Sequence changes at the interface of an antibody Fv with a DUF2845 domain-containing protein

The target was the DUF2845 domain-containing protein from Aliiglaciecola, whose sequence was: MVFNFKRKCILGLCLIFSAGSAYADSMRCGSKLIKTGDSTIDVLLKCGDPNYKEDLSKHQKKHTRVNVERHLYKREKGQLQKILVFHDGVLVEIQNGPRN

The starting design was an antibody Fv, numbered sequentially along each chain, with VH and VL: VH: QVQLVQSGAEVKKPGSSVKVSCKASGGSFRIDTISWVRQAPGQGLEWMGSIMLVFDMTNYAQKFQGRVTITADESTSTAYMELSSLRSEDTAVYYCARGITATGDHWGQGTLVTVSS VL: DIQMTQSPSSVSASVGDRVTITCRASQGISISVNWYQQKPGKAPKLLIYAAYFLESGVPSRFSGSGSGTDFTLTISSLQPEDFATYYCQQLSSGRTFGQGTKVEIK

Folding the sequences together gives this model.
């Protein structure tokens, strides 16, 4: 939707840009961009080691044989943390976590 | 054998609130993301919001920001969705869903909420 | 924010037909797309995740493809149990659904 703004100076403050501009989930490491479809190795080479890894393969449906890992990147102070989910070494989901 | 069991159907008046529960059994509750999705009669699916259980962190669809509250109680493995300031267009079946790959591969049975004017 | 436009809104088909349903995202979302099947009175069922991964227990006649903005769900040989409504869902920013495609008997 078109957001129409806006009083530049409304009581209490000012300029409001919709948080929606951060909604295309990706992760940037320097000049390098991580998108779903990247391999585990792509992410390692572009962004280095995550702060935390979970092997979730045991917690899947019993009849599923997919390797599942979830990685947390805390990022820099003030940035949204990123949660990356890999299936068989393919990045299938990027989620935003709390701001660091 | 993951199961999601939702609370029963409700009839509400405009202006009131509804709180739907979603009790999970089987598997690990804390690992997952729980999402709430509604469907008005004869209409498509509409994502309302999600809670990432490990962080107790919510993400809401902009349409519902300010009216929806999603919470979870780990001790009872139950997620909740509360929708306030109900209108007739909020009449819908409300689903919870869980999974580690987004809106999930397990869905509750749905909860019909009827808002009658 | 990200809108998913499904087409067609409905399709009449016969058993054995190849059925193709498409979704277009309003901006690039890489492979962040799920496909669901829903029958009347039932909760949706996940068929495909991450554009082309087949969910466990889903018949191999279902397949998904695409990357970026254009995505396709294909049923290679339609079966009687496949008459249902199908939804795509983007997971790149929020988790919005397409409007659905009803597959009905000809």
């Amino acid at each position: 939707m078109v957001f129409n703004f806006k009083r530049k100076c409304i009581l209490g403050l000012c300029l409001i840009f919709s948080a929606g501009s951060a909604y295309a989930d990706s992760m940037r490491c320097g000049s390098k961009l991580i998108k779903t479809g990247d391999s585990t190795i792509d992410v390692l080479l572009k962004c280095g080691d995550p702060n935390y890894k979970e092997d979730l393969s045991k917690h899947q449906k019993k009849h599923t044989r997919v390797n599942v890992e979830r990685h947390l990147y805390k990022r820099e102070k003030g940035q949204l943390q990123k949660i990356l989910v890999f299936h068989d070494g393919v990045l299938v989901e990027i989620q935003n976590g709390p701001r660091n | 054998q993951v199961q999601l069991v939702q609370s029963g159907a409700e009839v509400k008046k405009p202006g009131s609130s509804v709180k739907v529960s979603c009790k999970a059994s089987g598997g690990s509750f804390r690992i997952d993301t729980i999402s709430w999705v509604r469907q008005a009669p004869g209409q498509g699916l509409e994502w309302m919001g999600s809670i990432m259980l490990v962080f107790d962190m919510t993400n809401y669809a902009q349409k519902f920001q300010g009216r929806v509250t999603i919470t979870a109680d780990e001790s009872t493995s139950t997620a909740y969705m509360e929708l306030s300031s109900l209108r007739s267009e909020d009449t819908a079946v409300y689903y919870c869903a869980r999974g580690i790959t987004a809106t999930g591969d397990h869905w509750g049975q749905g909860t019909l909420v009827t808002v009658s004017s | 924010d990200i809108q998913m436009t499904q087409s067609p809104s409905s399709v009449s088909a016969s058993v054995g037909d190849r059925v193709t349903i498409t979704c277009r995202a309003s901006q690039g979302i890489s492979i962040s797309v799920n496909w669901y099947q829903q029958k009347p009175g039932k909760a949706p069922k996940l068929l495909i995740y991450a554009a082309y991964f087949l969910e466990s227990g889903v018949p191999s006649r279902f397949s998904g493809s695409g990357s970026g903005t254009d995505f396709t769900l294909t049923i290679s040989s339609l079966q009687p149990e496949d008459f249902a409504t199908y939804y795509c869902q983007q997971l790149s920013s929020g988790r919005t659904f397409g409007q659905g495609t009803k597959v009905e008997i000809k």

All structures and binding outcomes described here were computed, not measured, and any of them could be wrong.

1. The first candidate altered the starting design, which served as the current lead, by two mutations: Met57 to Glu in VH and Ile29 to Gln in VL. VH Met57, in CDR-H2, lay against target Gly97 and Pro98, while VL Ile29, in CDR-L1, made only slight contact with target Thr36. The double variant, modelled in complex with the target, was seemingly a far weaker binder, and the current lead was retained. The model did not settle on a reliable bound arrangement, so no new contacts could be read. A negative charge at VH position 57 may have been unfavorable there, but the two mutations were not separated.

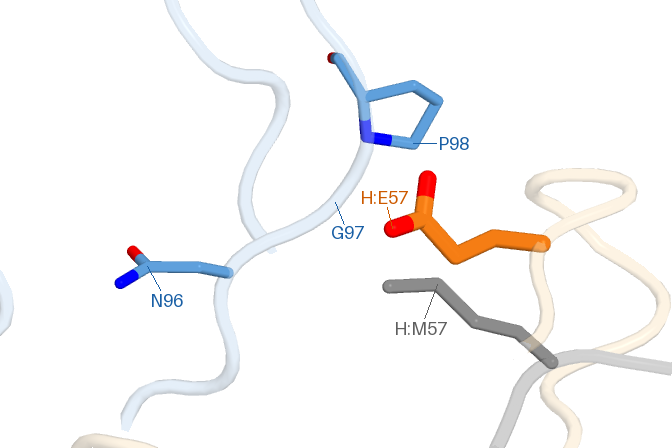
Close-up of VH Met57 to Glu near target Asn96, Gly97 and Pro98, with the old side chain in gray, the new one in orange and the target's residues in blue. In every panel, a dashed line is a polar contact in that particular model; the text follows the consensus of the predictions, so the two can differ.

2. The second candidate carried Ile31 to Thr and Ala50 to Tyr, both in VL. Ile31, in CDR-L1, made a backbone hydrogen bond to target Thr36 and rested against Thr36 and Gly37. Ala50, in CDR-L2, contacted target Val92. Binding to the target under the paired mutations was predicted to be severely impaired, and the lead did not change. Again no trustworthy arrangement emerged from which to read contacts. Tyr is much larger than Ala and may have been too bulky beside Val92, although the loss could equally have come from Thr31.

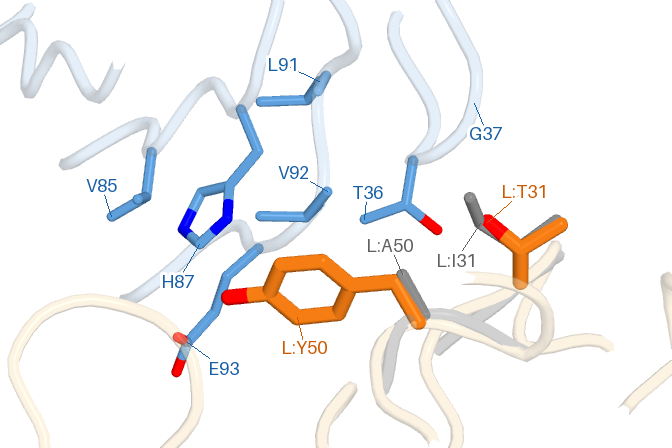
Close-up of VL Ile31 to Thr and Ala50 to Tyr, laid onto the earlier design's pose, with target residues including Thr36, Gly37 and Val92.

3. The next candidate had a single mutation in CDR-H3, VH Thr101 to Lys. Thr101 made marginal contact with target His87 and Glu93. Computed scoring placed the variant about level with the current lead, which was kept. Lys101 lay against His87, and the modelled pose shifted: VH Ile31 gained contact with target Arg70, while VH Phe55 gained Gly97 but lost Leu72. These gains and losses may have offset one another.

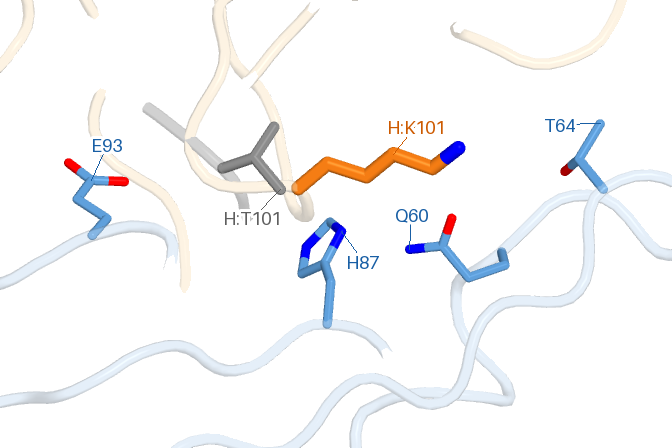
Close-up of VH Thr101 to Lys with target residues Gln60, Thr64, His87 and Glu93.

4. VL Leu91, in CDR-L3, was mutated to Ser. The Leu side chain had only slight contact with target Asp25, Glu93 and Ile94. The binding outlook for Leu91 to Ser was likely positive, and the mutation was carried forward into a new current lead. Ser91 still grazed Asp25 and Glu93 but no longer reached Ile94. A small polar side chain may be better suited than Leu to a site beside two acidic residues, though the contacts themselves changed too little to explain the gain.

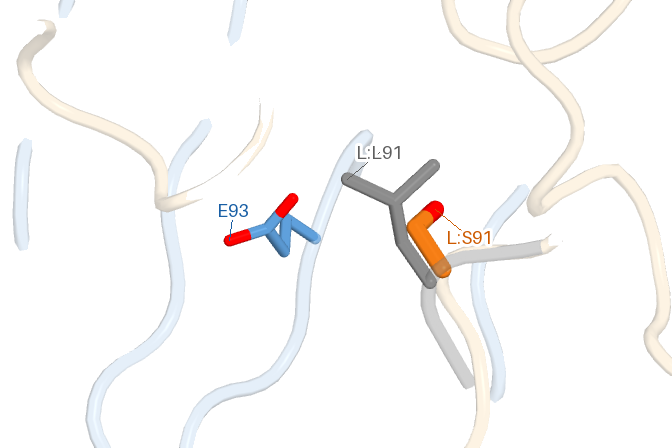
Close-up of VL Leu91 to Ser with target residue Glu93.

5. VH Phe55, in CDR-H2, was mutated to Met. Phe55 sat against target Leu72, Ile83 and Pro98. Introducing Met55 gave no clear predicted shift in binding, and Phe55 was retained in the lead. Met55 contacted the same three residues. Both side chains are large and nonpolar, which probably accounts for the similar result.

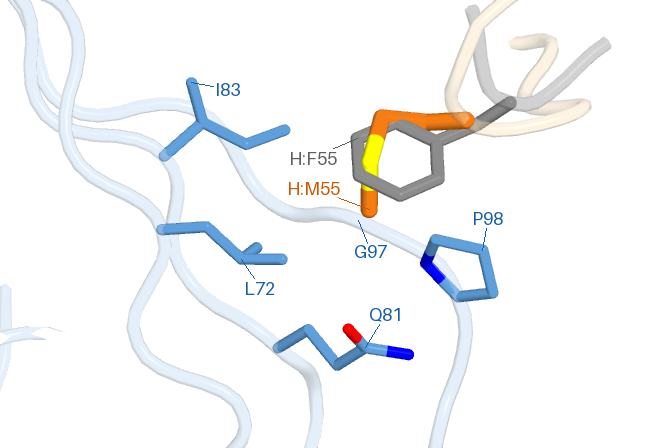
Close-up of VH Phe55 to Met with target residues Leu72, Gln81, Ile83, Gly97 and Pro98.

6. This candidate combined VH Met57 to Asn with VL Tyr52 to Arg. Met57 contacted target Gly97 and Pro98; Tyr52, in CDR-L2, had no steady contact with the target. The double variant, modelled in complex with the target, was seemingly a stronger binder, and both mutations entered the current lead. Asn57 kept the contacts with Gly97 and Pro98 and added a side-chain hydrogen bond to the backbone of Asn96, whereas Arg52 only brushed Val90. The added hydrogen bond is a plausible source of the gain, but the contribution of Arg52 was not isolated.

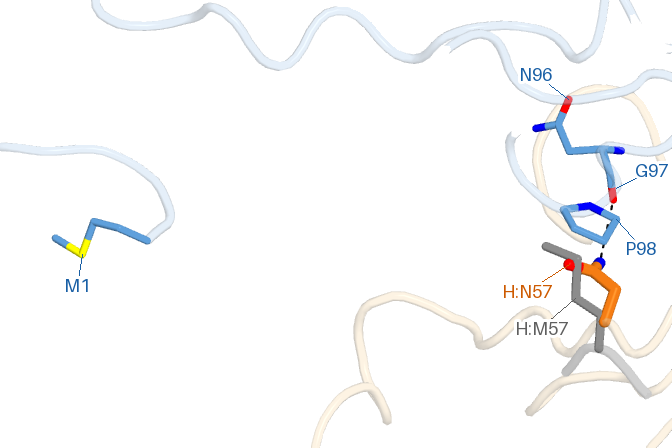
Close-up of VH Met57 to Asn with target residues Met1, Asn96, Gly97 and Pro98.

7. VH Ile31 to Pro was combined with VL Tyr49 to Asp. Ile31, in CDR-H1, contacted target Leu56 and His59 and made a backbone hydrogen bond to Arg70. Tyr49, a framework residue, hydrogen-bonded to target His87 and lay against His87 and Val92. Binding under the pair was predicted to be impaired, and the lead stood. Pro31 kept the backbone bond and His59 but lost Leu56. Asp49 kept a hydrogen bond to His87 and formed a salt bridge with target Arg65, but its packing was lost. VH Asp32 and Ile100 gained contacts with His59. The new polar contacts perhaps did not repay the lost nonpolar ones.

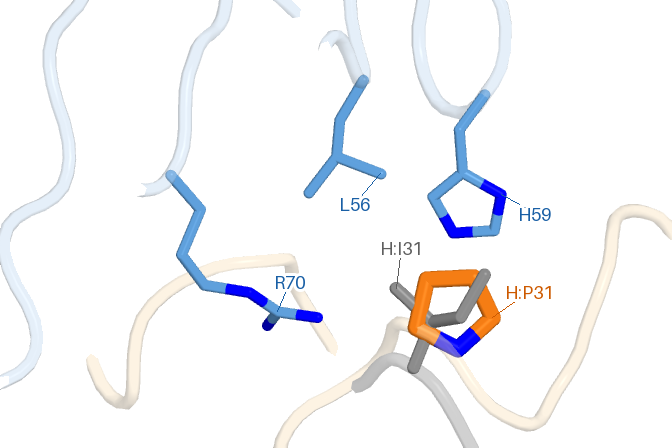
Close-up of VH Ile31 to Pro with target residues Leu56, His59 and Arg70.

8. Three mutations were made together: VH Asn57 to Arg, VL Ile29 to Val and VL Ser56 to Pro. Asn57 held the backbone of target Asn96 and contacted Gly97 and Pro98. Ile29 grazed Thr36, and Ser56, in CDR-L2, grazed Lys61, His63 and Thr64. Computed scoring placed the variant below the current lead, which was kept. Arg57 retained the hydrogen bond and Gly97 but lost Pro98; Val29 behaved like Ile29; Pro56 rested against Lys62 and Thr64. VH Ile31 also lost Leu56. The larger, charged Arg may fit less well than Asn, but the trial did not isolate it.

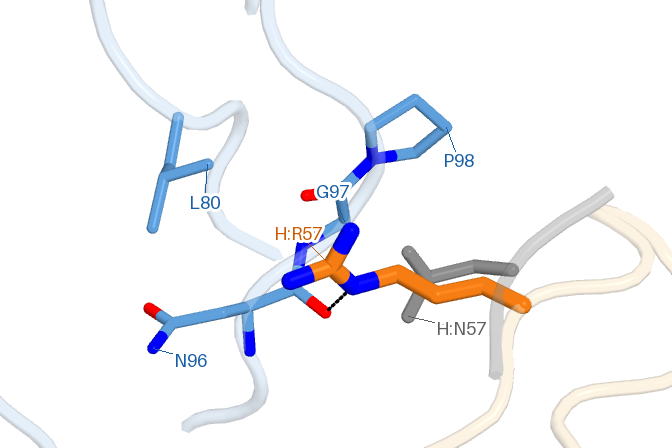
Close-up of VH Asn57 to Arg with target residues Leu80, Asn96, Gly97 and Pro98.

9. VH Thr103, in CDR-H3, was mutated to Ser. Thr103 made a hydrogen bond to target Glu93. The binding outlook for Thr103 to Ser was likely neutral, and the lead was unchanged. Ser103 made only marginal contact with Glu93, without the hydrogen bond, while VH Asn59 gained one to the backbone of Asn96. That gain may have compensated for the loss.

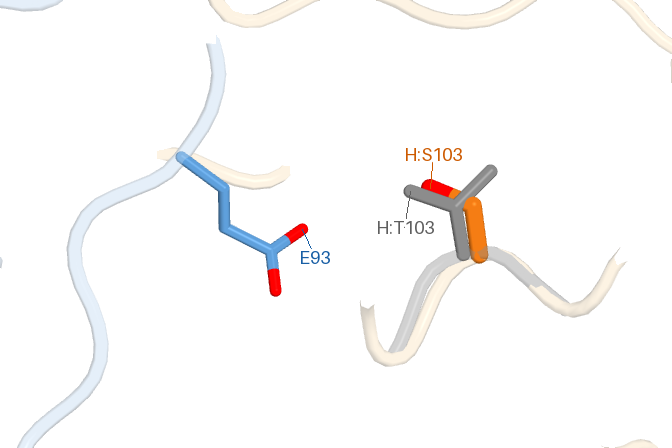
Close-up of VH Thr103 to Ser with target residue Glu93.

10. This candidate joined VH Ser28 to Asn, VH Asn59 to Ser and VL Tyr49 to His. Ser28, in CDR-H1, and Asn59, in CDR-H2, had slight contacts with target His59 and Asn96, respectively. Tyr49 hydrogen-bonded to His87 and lay against His87 and Val92. Introducing the three together gave a predicted decline in binding, and none was adopted. Asn28 contacted His59 more fully, Ser59 had no steady contact, and His49 kept all the contacts of Tyr49. VH Thr101 gained a hydrogen bond to Glu93, but VH Ile31 lost Leu56. The mixed contacts do not identify a cause.

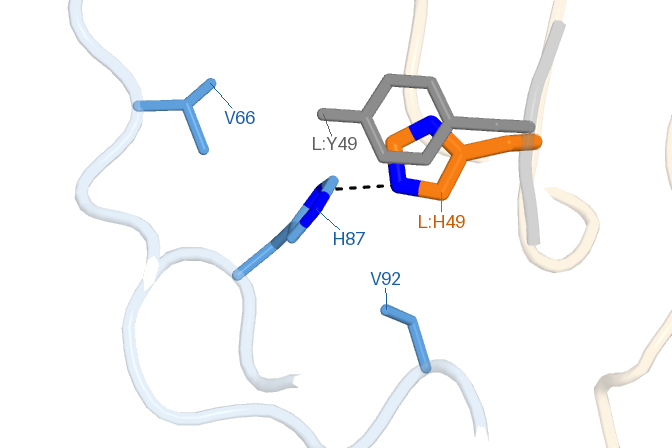
Close-up of VL Tyr49 to His with target residues Val66, His87 and Val92.

11. VL Arg52 was mutated to Lys. Arg52 made only slight contact with target Val90. The Lys variant, modelled in complex with the target, was seemingly no different as a binder, and Arg52 remained in the lead. Lys52 had no steady contact. Both residues are positively charged and neither engaged the target firmly, which is consistent with the similar outcome.

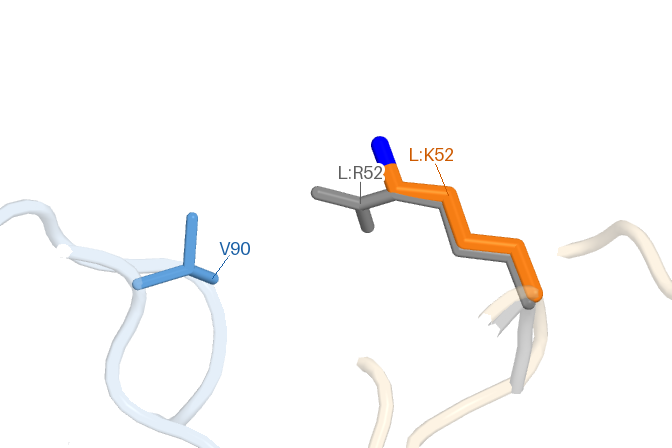
Close-up of VL Arg52 to Lys with target residue Val90.

12. VH Asn57 to Gln was paired with VL Arg95 to Leu. Asn57 made its hydrogen bond to the backbone of target Asn96 and contacted Gly97 and Pro98; Arg95, in CDR-L3, formed a salt bridge with target Glu93. Binding under the pair was predicted to be impaired, and the lead was retained. Gln57 lost the hydrogen bond and only grazed Gly97 and Pro98. Leu95 lay against Tyr23 and could not replace the salt bridge. VH Met52 lost Ile83, and VL Ile31 lost its backbone bond to Thr36, despite new contacts from VH Asp32, Phe55 and Asn59. The lost polar contacts probably contributed, in unknown proportion.

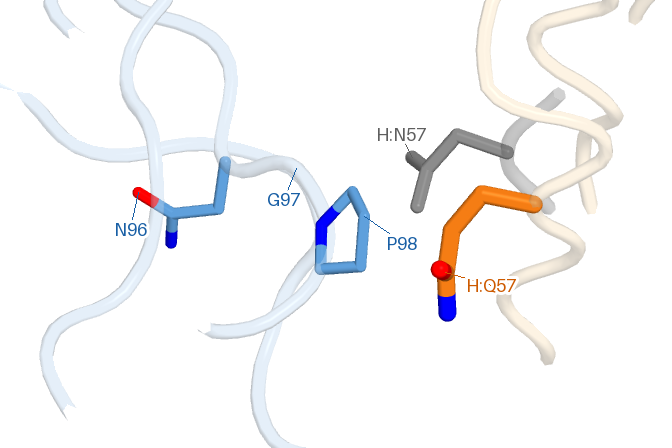
Close-up of VH Asn57 to Gln with target residues Asn96, Gly97 and Pro98.

13. The mutations here were VH Ile31 to Glu, VH Phe55 to Ile and VL Arg95 to Lys. Ile31 contacted target Leu56 and His59 and bonded to Arg70 through its backbone; Phe55 lay against Arg70, Leu72 and Ile83; Arg95 paired with Glu93. Computed scoring placed the variant about level with the current lead, which was kept. Glu31 retained the earlier contacts and added a hydrogen bond to His59, although it lay near the like-charged target Glu54. Ile55 kept only Ile83, and Lys95 paired with Asp25 instead of Glu93. VH Met52 gained Arg70, and VH Asn59 a hydrogen bond to the backbone of Asn96. Gains and losses may have balanced.

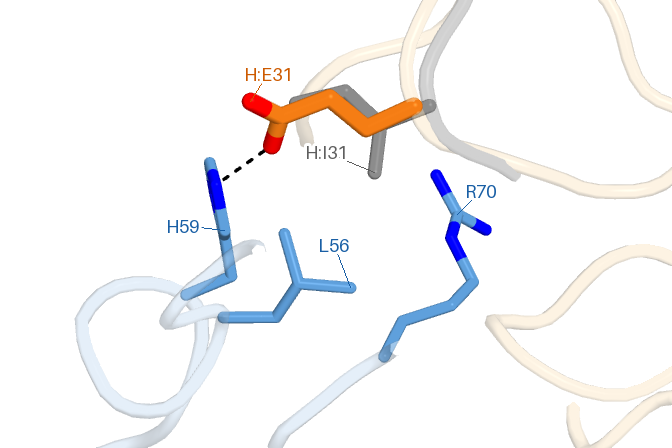
Close-up of VH Ile31 to Glu with target residues Leu56, His59 and Arg70.

14. Three CDR-H2 mutations were made in VH: Met52 to Leu, Val54 to Ile and Asp56 to Gly. Met52 lay against target Ile83 and Gln95, Val54 grazed Arg70, and Asp56 had no steady contact. The binding outlook for the triple variant was likely positive, and all three mutations were carried into a new current lead. Leu52 kept Ile83 but not Gln95; positions 54 and 56 contacted the target no more than before. Elsewhere in VH, hydrogen bonds appeared from Thr33 to Gln95, Asn59 to the backbone of Asn96 and Thr101 to Glu93, while Ile31 lost Leu56. These polar contacts may underlie the gain, which cannot be assigned to any one mutation.

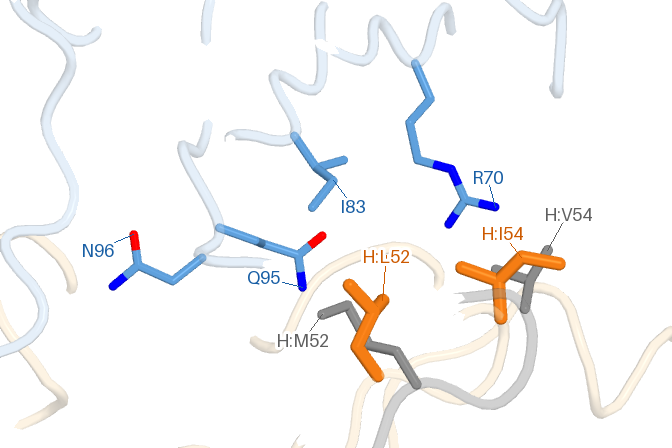
Close-up of VH Met52 to Leu and Val54 to Ile with target residues Arg70, Ile83, Gln95 and Asn96.

15. VH Leu52 to Met, Phe55 to Ile and Asn57 to Met were introduced together. Leu52 contacted target Ile83; Phe55 contacted Leu72, Ile83 and Pro98; Asn57 held the backbone of Asn96 and lay against Gly97 and Pro98. Introducing the three gave a predicted decline in binding, and the lead was unchanged. Met52 regained Gln95, Ile55 made only slight contacts, and Met57 touched Asn96, Gly97 and Pro98 without a hydrogen bond. The pose shifted, and the hydrogen bonds from Thr33, Asn59 and Thr101 disappeared, while VL Ser93 gained Ala24. The loss of polar contacts is a likely factor.

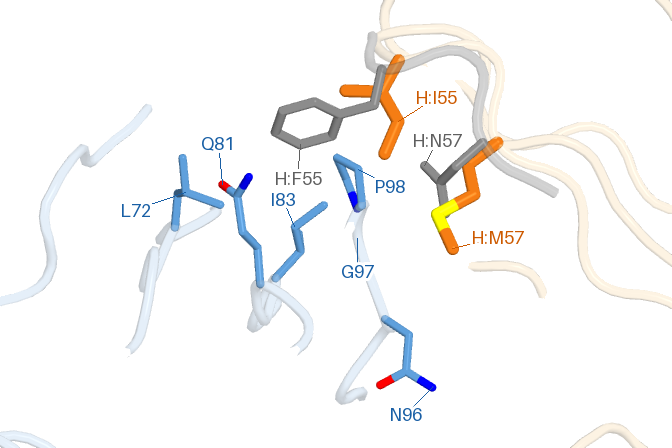
Close-up of VH Asn57 to Met and Phe55 to Ile, with target residues including Leu72, Ile83, Asn96, Gly97 and Pro98.

16. VL Ser92, in CDR-L3, was mutated to Phe. Ser92 made a backbone-to-backbone hydrogen bond with target Asp25. The Phe variant, modelled in complex with the target, was seemingly no different as a binder, and Ser92 was kept. Phe92 preserved the bond, and VL Ser56 gained one to Thr64. Because the contact at position 92 runs through the backbone, the side chain may matter little.

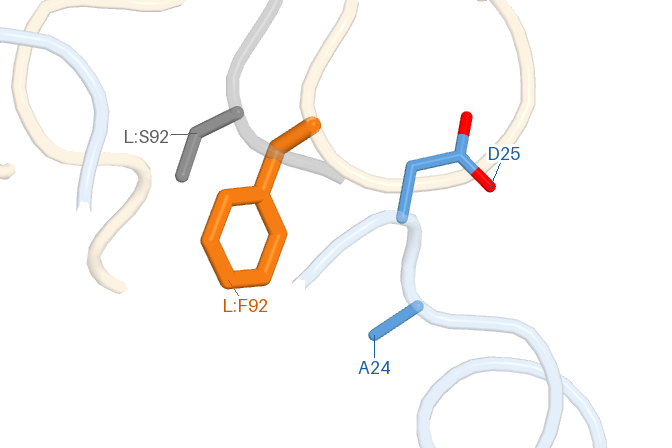
Close-up of VL Ser92 to Phe with target residues Ala24 and Asp25.

17. The same residue, VL Ser92, with the same backbone bond to target Asp25, was mutated to His. Binding under Ser92 to His was predicted to be preserved, without displacing the lead. His92 again kept the backbone bond. VL Glu55 exchanged its salt bridge with Lys61 for one with Lys62, VL Ser56 gained Lys62, and VH Ile100 gained Val68, while VH Thr101 lost its bond to Glu93. The result fits a position tolerant of different side chains.

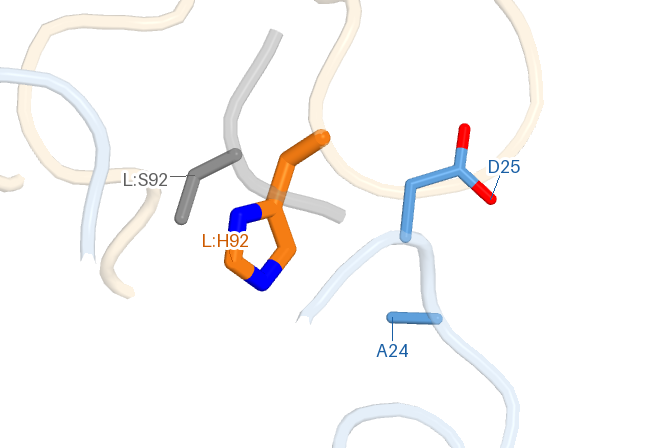
Close-up of VL Ser92 to His with target residues Ala24 and Asp25.

18. The last candidate combined VH Asn57 to Lys, VH Thr103 to Ser and VL Ile31 to Thr. Asn57 held the backbone of target Asn96 and contacted Gly97 and Pro98; Thr103 hydrogen-bonded to Glu93; Ile31 rested against Thr36 and Gly37, with a backbone bond to Thr36. Computed scoring placed the variant below the current lead. Lys57 kept Gly97 and Pro98 but lost the hydrogen bond, and Ser103 only grazed Glu93. Thr31 kept the backbone bond and added a side-chain one to Thr36, but lost its packing. VH Asn59 and Thr101 also lost hydrogen bonds, despite new ones from VH Ile100 and VL Ser30. The lost contacts may outweigh the new ones, with no single mutation identifiable as the cause.

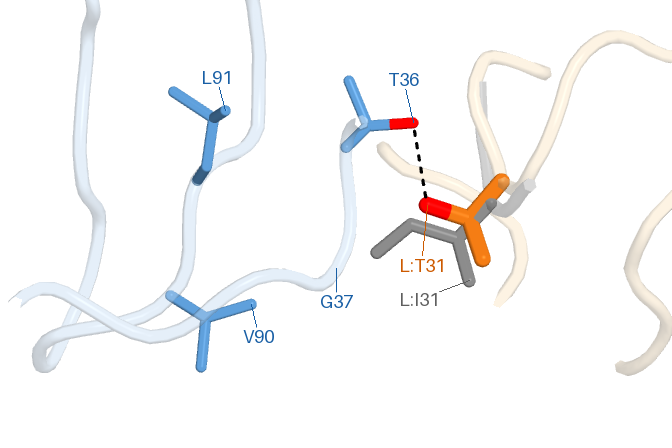
Close-up of VL Ile31 to Thr with target residues Thr36, Gly37, Val90 and Leu91.

The overall best design was therefore the lead established in the fourteenth trial, predicted to bind far better than the starting design. It carried Leu52, Ile54, Gly56 and Asn57 in VH, and Arg52 and Ser91 in VL: VH: QVQLVQSGAEVKKPGSSVKVSCKASGGSFRIDTISWVRQAPGQGLEWMGSILLIFGNTNYAQKFQGRVTITADESTSTAYMELSSLRSEDTAVYYCARGITATGDHWGQGTLVTVSS VL: DIQMTQSPSSVSASVGDRVTITCRASQGISISVNWYQQKPGKAPKLLIYAARFLESGVPSRFSGSGSGTDFTLTISSLQPEDFATYYCQQSSSGRTFGQGTKVEIK

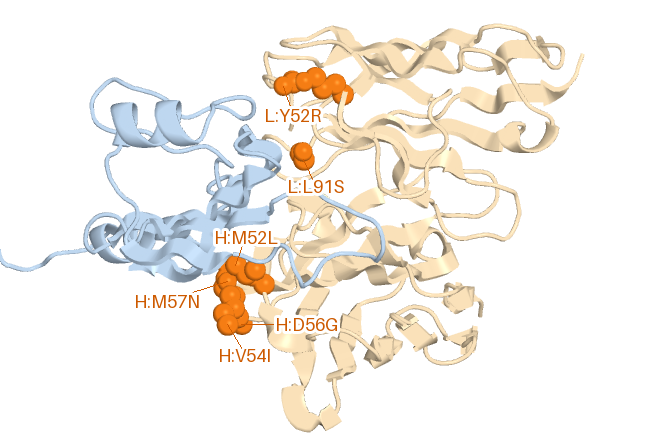
The whole final complex, with the target in pale blue, the binder in pale orange and the side chains that differ from the start shown as orange spheres.

Taken together, the predictions favor a binder that combines nonpolar packing with well-placed polar contacts. At VH position 57, they favor Asn, which reaches the backbone of target Asn96 while lying against Gly97 and Pro98; Glu, Arg, Gln, Lys and Met all appeared in weaker variants, though never alone. VH position 52 needs a nonpolar side chain against Ile83, and position 55 a large nonpolar one: Phe and Met were equivalent, while Ile gave mixed results in combinations. VH Thr33, Asn59 and Thr101 add useful polar contacts with Gln95, Asn96 and Glu93, although Thr101 tolerated Lys and Thr103 tolerated Ser when changed alone.

In VL, Ser at position 91 is the only improvement isolated to a single mutation. Position 95 appears to want a positive charge near Glu93 and Asp25; Leu there accompanied a loss. Ile31 is best kept for its packing on Thr36 and Gly37, and Tyr49 for its contacts with His87 and Val92, since their replacements appeared only in weaker combinations. Position 92 is permissive because its bond to Asp25 comes from the backbone. The features to avoid are charge at VH position 57, loss of the positive charge at VL position 95 and, more tentatively, bulk at VL position 50.